Mutating a nanobody against a thioredoxin-dependent peroxiredoxin

The target, a thioredoxin-dependent peroxiredoxin from Actinomycetes: MTTRLQTGDQAPEFTLPSSEGGELSLSDLRGRKGVLFVYPAASTPGCTTEACDFRDNAAALAEAGYTVLGLSKDTVEKNAKFAEKHELGYPLLSDPELETLKAYGAYGEKKNYGKVVQGVIRSTFVIDEEGVIEHARYNVRAKGHVASLGKNQLKLPLTSAV

The starting nanobody: DVQLVESGGGLVQPGGSLRLSCAASGRTSSTDAMGWFRQAPGKAREFVVAILGGLIINDAVSLEGRFTISRDNAKNTVYLQINSLRPEDTAVYYCASRLRPSKGTLLDLDSYDYWGQGTLVTVSS

Backbone model:
């Protein structure tokens, strides 16, 4: 599945294992906006930078009505260790079967050191209270992303690590 | 420090409903995780439901959707709505909060930093 989401699309449903235990579904956002960020691999430098930037802005995002979720192909055990090590304080969802990642258009061809490979595409989705995509960003760079998201999409003074 | 005060417990008949409240004060944040646990006489304290950033965290299979958590950030209060009460729901219900992640998940007692004193729910025939 290579279809990318656009503003106005219904966000694809999911039910996935959570780093906080149990499973979480898109419907569990119950009346709140969501920021779903996709990262290629837990515990790598870029993914750590991005996840910690979301952690450091969690209070500002929550005050504005946003719930933060991470999503990757990592196992729930690996994501739970990642969240614990960095004290992320928000759930990381595990999609090792790639079903949700493909449905969001966040898995496909990407360049890695000049070679085309199949992999998880670093992406961010802003989802409204009714499960509709407000913004979909693909091929994001980890450094500076949270500040950019705040400025350009959320209109919030979010910060990113230098 | 956080102080948690549960209220709303009491005696109810099977099939009834009850709403518990947990008022939080002190150094609190809307990003704190809040959970409900219960302890029946002679049993271990067990997870009921939690809320984190607007997300409901539950182990729904064991409770069949009879327990609903909600949060009023303006009042700094979480609620537990308990429907279709059964005698096996008789327990002391505890509210707990987690200010920062540590070990375990929100299902684990040890992940919570602060606890209330509990409120007793008795379901009698």
């Amino acid at each position: 599945m290579t279809t990318r989401l656009q503003t106005g699309d219904q966000a694809p449903e999911f039910t996935l294992p959570s780093s906080e235990g149990g499973e979480l579904s898109l419907s569990d956002l119950r009346g709140r906006k969501g920021v779903l960020f996709v990262y290629p691999a837990a515990s790598t430098p870029g993914c750590t930078t991005e996840a910690c930037d979301f952690r450091d802005n969690a209070a500002a995002l929550a005050e504005a009505g946003y719930t933060v979720l991470g999503l990757s192909k990592d196992t729930v055990e690996k994501n739970a260790k990642f969240a614990e090590k960095h004290e992320l304080g928000y759930p990381l969802l595990s999609d090792p079967e790639l079903e949700t990642l493909k449905a969001y258009g966040a898995y496909g061809e990407k360049k890695n050191y000049g070679k085309v490979v199949q992999g998880v595409i670093r992406s961010t989705f802003v989802i409204d209270e009714e499960g509709v995509i407000e913004h979909a960003r693909y091929n994001v760079r980890a450094k500076g992303h949270v500040a950019s998201l705040g400025k350009n999409q959320l209109k919030l003074p979010l910060t990113s690590a230098v | 420090d956080v102080q948690l005060v549960e209220s709303g417990g009491g005696l109810v008949q099977p099939g009834g409903s009850l709403r518990l409240s947990c008022a939080a004060s002190g150094r609190t944040s809307s990003t704190d995780a809040m959970g409900w646990f219960r302890q029946a006489p002679g049993k271990a304290r067990e997870f009921v439901v939690a809320i984190l950033g607007g997300l409901i965290i539950n182990d729904a299979v064991s409770l069949e959707g009879r327990f609903t958590i909600s949060r009023d950030n303006a009042k700094n209060t979480v609620y537990l709505q308990i429907n279709s009460l059964r005698p096996e729901d008789t327990a002391v219900y505890y509210c707990a909060s987690r200010l920062r992640p540590s070990k375990g998940t929100l299902l684990d007692l040890d992940s919570y930093d602060y606890w209330g004193q509990g409120t007793l729910v008795t379901v009698s025939s």

The site is built around the target's Glu20, Gly21 and Leu24, together with Asp28, Arg32, Thr67 and the stretch from Glu84 to Pro91. It mixes mostly acidic side chains with nonpolar surface. The nanobody's CDR2 lays Leu52, Leu55 and Ile57 over the area around target Leu24 and Pro91, while its CDR3 gathers around target Glu20 and reaches across to Glu84 and Glu87. Residues are numbered sequentially along each chain, with no antibody scheme.

Nothing here is measured: all structures and outcomes come from a structure prediction model. Each step puts a mutation into the running best, initially the starting nanobody, and compares the two.

1. S102N replaces a CDR3 serine that only grazes the target's Glu84. With S102N, the nanobody likely ranks alongside the running best as a binder. Asn102 makes the same marginal contact, so the longer polar side chain apparently finds nothing new to hold. Ser102 stays.

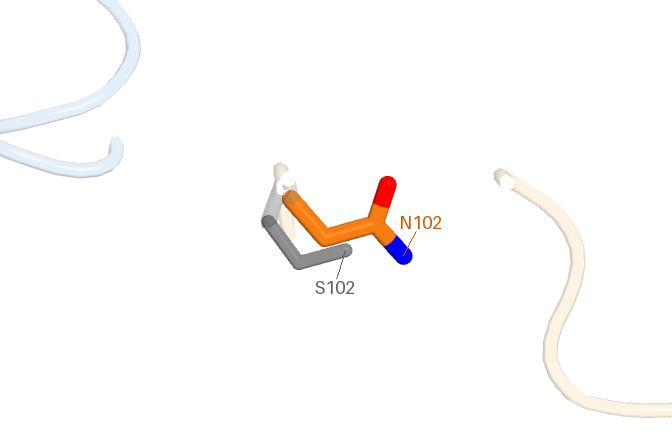
Close-up of S102N, with the old side chain gray and the new one orange; target residues, blue in these views, are too distant to be drawn here. Here and below, any dashes link polar atoms that lie close in one sampled model; the text goes by what most predictions agree on, which may be fewer bonds.

2. R98I puts a branched hydrocarbon in place of the CDR3 arginine that forms a salt bridge with target Glu20. The R98I variant is predicted to bind the target far worse. The model cannot place it reliably, so there are no new contacts to read. Isoleucine has neither the charge nor the reach of arginine, and losing the partner for Glu20 is the likely cost. Arg98 is kept.

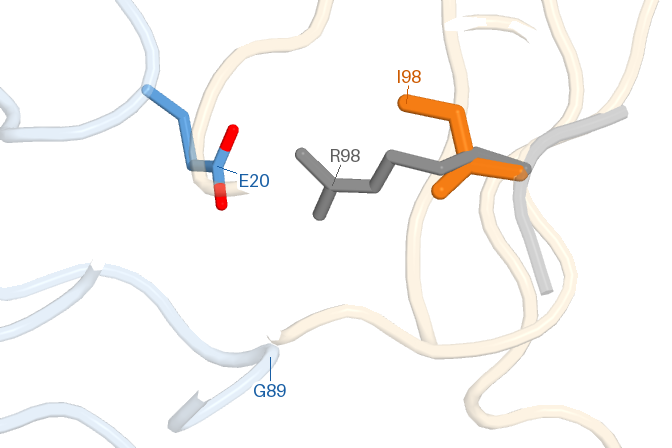
R98I overlaid on the earlier design's pose, with target Glu20 and Gly89.

3. G54R adds a long, positive side chain in CDR2, where the glycine lightly brushes target Asp28 and Arg32. The computed verdict on this variant is strongly detrimental, and no dependable binding geometry emerges. An arginine could in principle pair with Asp28, but it would also bring bulk and a like charge close to Arg32, which may be the trouble. The mutation is dropped.

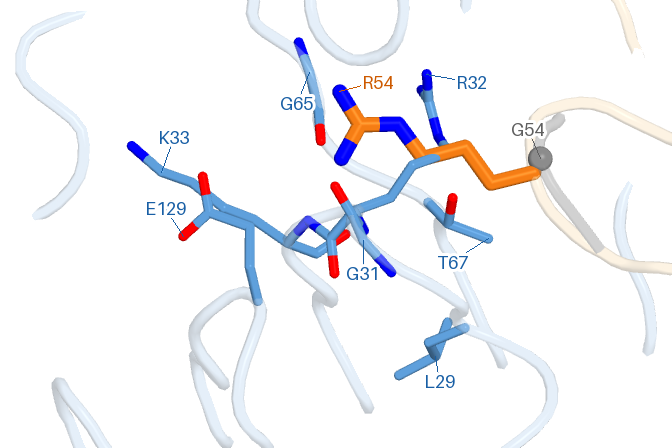
G54R laid onto the earlier pose, among target residues including Leu29, Arg32, Lys33 and Thr67.

4. S102A removes the hydroxyl from the CDR3 serine at the fringe of target Glu84. Predicted binding with S102A holds steady. Ala102 just skims Glu84 and Glu87 on the target. Together with the asparagine result, this suggests that the hydroxyl contributes little in this design. The running best is unchanged.

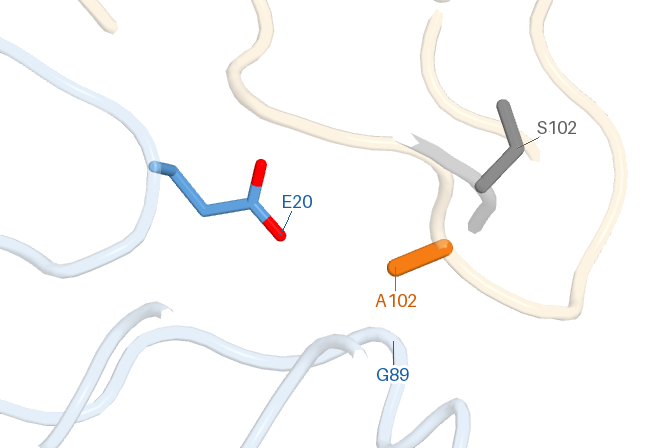
S102A, with the old binder laid onto the new pose beside target Glu20 and Gly89.

5. S30A trims a CDR1 serine that has no consistent contact with the target. With S30A, the nanobody is expected to rank level with the running best. Ala30 makes no lasting contact either, so swapping one small residue for another probably leaves the interface undisturbed. Ser30 remains.

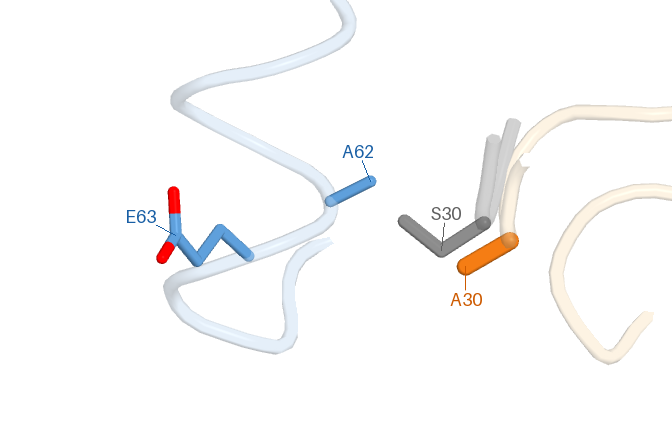
S30A, shown with target Ala62 and Glu63.

6. L107A shortens a CDR3 leucine that rests against target Gly21. The L107A variant binds much worse in the prediction, and its position on the target is uncertain. A glycine leaves its backbone open for a large nonpolar side chain to cover, and alanine is probably too short for that job. The leucine may also help support its own loop, and it is retained.

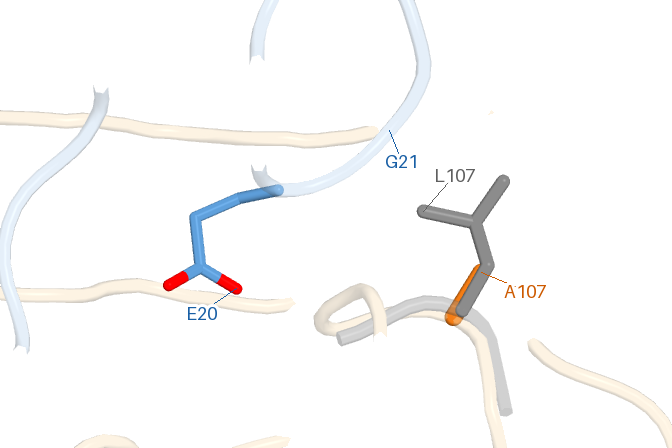
L107A superimposed on the earlier pose, with target Glu20 and Gly21.

7. G53S changes a CDR2 glycine whose backbone hydrogen-bonds to target Arg32 and Thr67. The modelled verdict is beneficial. Ser53 makes the same backbone bonds, so the contacts do not explain the gain. Serine is less flexible than glycine and might steady the loop, but that is a guess. G53S is carried forward in the new running best.

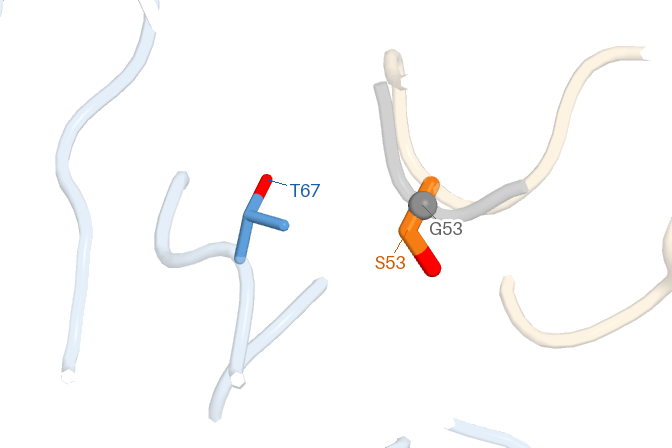
G53S next to target Thr67.

8. L106F puts an aromatic ring on a CDR3 position where leucine lies against target Glu20 and shares a main-chain hydrogen bond with it. Predicted binding with L106F is sharply worsened, and the model finds no convincing arrangement for the complex. Phenylalanine has the same backbone groups, but its wider, stiffer side chain may not fit while they stay aligned with Glu20. Leu106 stays.

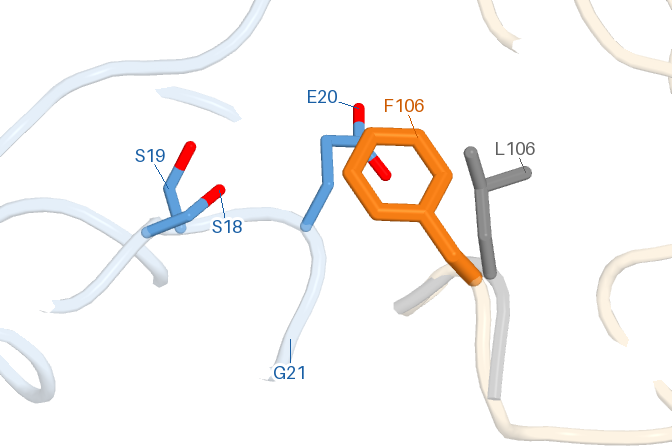
L106F laid onto the earlier pose, alongside target Ser18, Ser19, Glu20 and Gly21.

9. L52M exchanges the CDR2 leucine nestled against target Glu20 and Pro91 for a longer, unbranched side chain. With L52M, the nanobody is predicted to rank far below the running best. Met52 still touches those residues and also reaches target Gly89 and Tyr90, so the contacts alone do not account for the drop. Possibly the branched leucine fits more snugly and gives up less freedom on binding. Touching more of the target does not guarantee a better design, and Leu52 is kept.

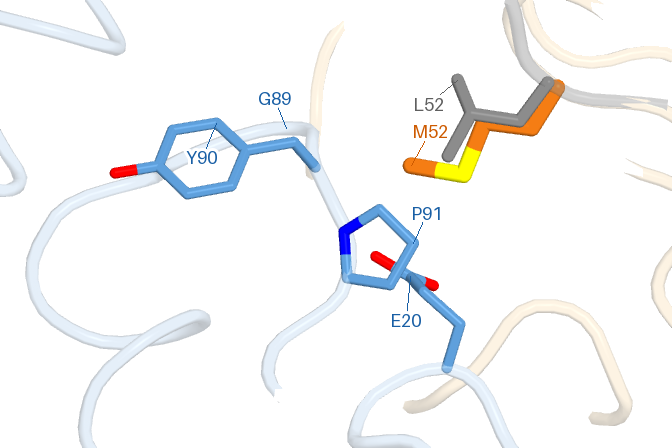
L52M with target Glu20, Gly89, Tyr90 and Pro91.

10. S30H places an imidazole ring in CDR1, where the serine of the current running best makes glancing contact with target Ala62. The S30H variant is computed to bind far worse, with no trustworthy placement on the target. Since alanine is tolerated here in the starting design, size is a more plausible cause than loss of the hydroxyl: this edge of the interface may have little spare room. The serine is retained.

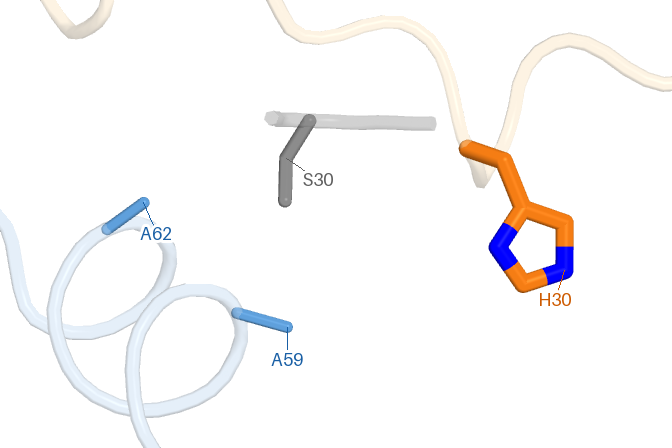
S30H overlaid on the earlier pose, near target Ala59 and Ala62.

11. G104L gives a bulky side chain to a CDR3 glycine that only just reaches target Glu84. The predicted verdict is heavily detrimental. The variant has no well-defined docking position, and so faint an original contact does not explain the loss. Glycine can adopt backbone angles that leucine disfavors, so the mutation may distort the loop just before binder Thr105, Leu106 and Leu107. Gly104 stays.

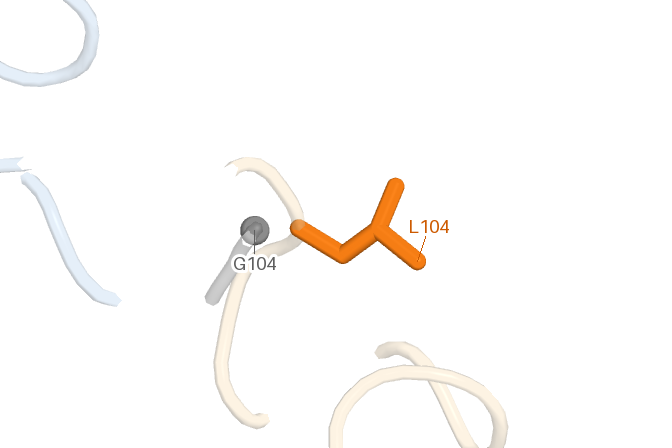
Close-up of G104L, with no target residue near enough to be drawn.

12. G54D introduces a short, acidic side chain at the CDR2 glycine bordering target Asp28 and Arg32. Predicted binding with G54D is improved. Asp54 sits against Arg32 and forms a salt bridge with it. Meanwhile, binder Ser53 loses its backbone hydrogen bonds to target Arg32 and Thr67, and binder Thr105 loses contact with target Gly21. The charge pair appears to outweigh these losses, which also fits the poor showing of arginine here. G54D joins G53S in the running best.

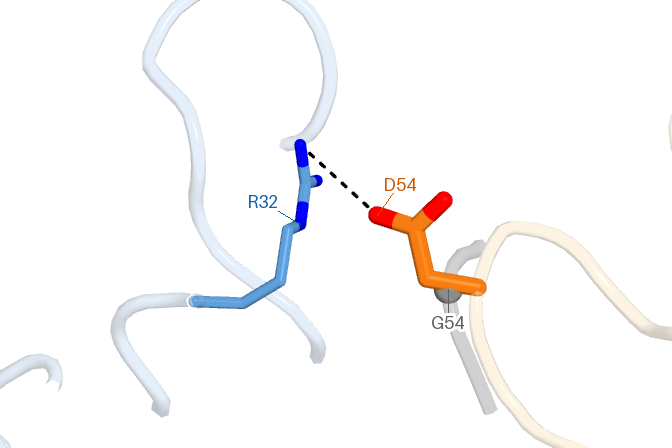
G54D beside target Arg32.

13. D54N turns the aspartate paired with target Arg32 into a neutral amide of nearly the same shape. With D54N, the nanobody is expected to rank far below the running best, and the model no longer settles on a bound position. Because the size hardly changes, this supports the idea that negative charge is what matters at this position. Asp54 is kept.

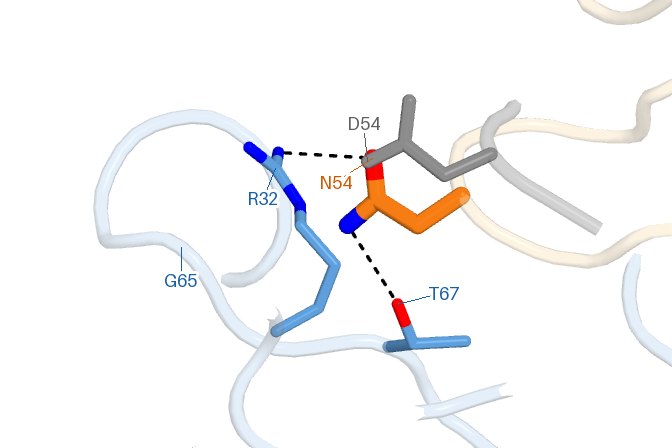
D54N with target Arg32, Gly65 and Thr67.

14. R100Y replaces a CDR3 arginine that, in the running best, forms a salt bridge with target Glu87. The R100Y variant is modelled as binding much worse. Tyr100 lies against target Ala58, Leu88 and Gly89 and hydrogen-bonds to the Leu88 backbone. However, the salt bridge is gone, as is the packing that binder Ser102 makes against Glu87 in the running best. The new contacts seem a poor trade for that hold on Glu87, and Arg100 remains.

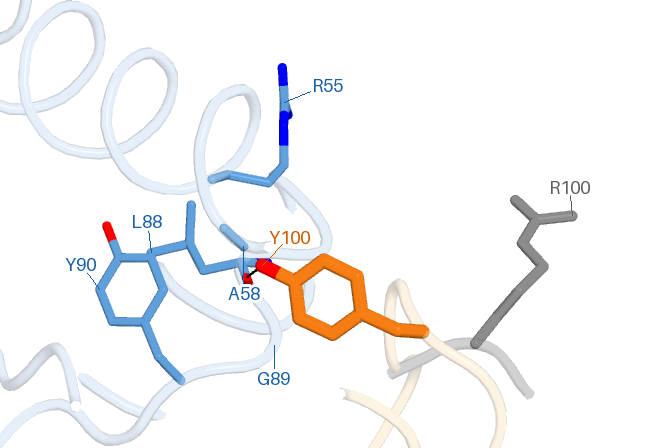
R100Y, with the old binder laid onto the new pose, among target Arg55, Ala58, Leu88, Gly89 and Tyr90.

15. L107T swaps the CDR3 leucine covering target Gly21 for a smaller, partly polar residue. The computed verdict is strongly detrimental, and the complex is too uncertain to inspect. Threonine and alanine both fall short of leucine's reach, so the simplest reading of the two results is that this position needs a longer nonpolar side chain. Leu107 stays.

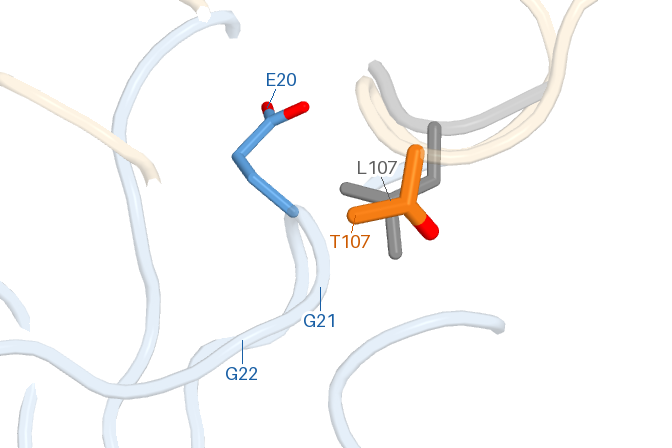
L107T with target Glu20, Gly21 and Gly22.

The best design overall is the one from step 12, carrying G53S and G54D: DVQLVESGGGLVQPGGSLRLSCAASGRTSSTDAMGWFRQAPGKAREFVVAILSDLIINDAVSLEGRFTISRDNAKNTVYLQINSLRPEDTAVYYCASRLRPSKGTLLDLDSYDYWGQGTLVTVSS

It is predicted to bind far better than the starting nanobody, and its interface is modelled with confidence.

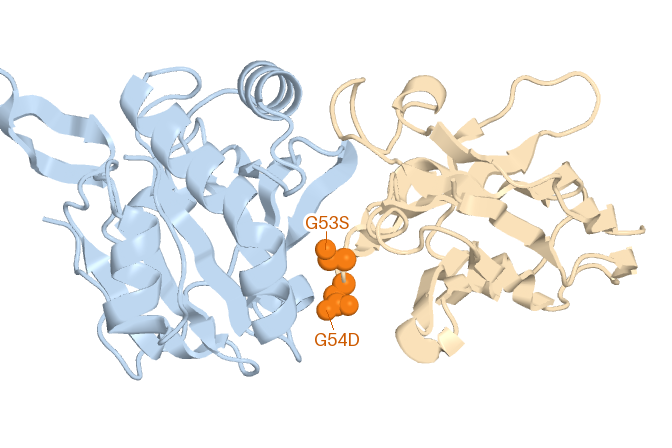
The final complex, with the target pale blue, the binder pale orange, and the side chains introduced by G53S and G54D as orange spheres.

So what does this target want from a binder? The predictions favor matched charges: binder Arg98 against target Glu20, Arg100 against Glu87, and Asp54 against Arg32. Each neutral replacement tried for these residues is very costly, even a tyrosine that finds contacts of its own, and a positive residue at position 54 also fares badly. Next door, serine is preferred to glycine at position 53, although that comparison is made only before Asp54 is present.

Around those charges, the predictions favor keeping the binder's leucines: Leu52 on target Glu20 and Pro91, Leu106 on Glu20 with its backbone hydrogen bonding, and Leu107 over Gly21. Binder Leu55, Ile57, Pro101 and Thr105 also pack in the final interface, but no step tests them. Gly104, whose backbone hydrogen-bonds to target Glu84 in the final design, is best left alone.

The modelled results argue against methionine at binder position 52, phenylalanine at 106, shorter side chains at 107, and bulk at 30 or 104. The only neutral swaps seen are alanine at 30 and alanine or asparagine at 102, all in the starting design.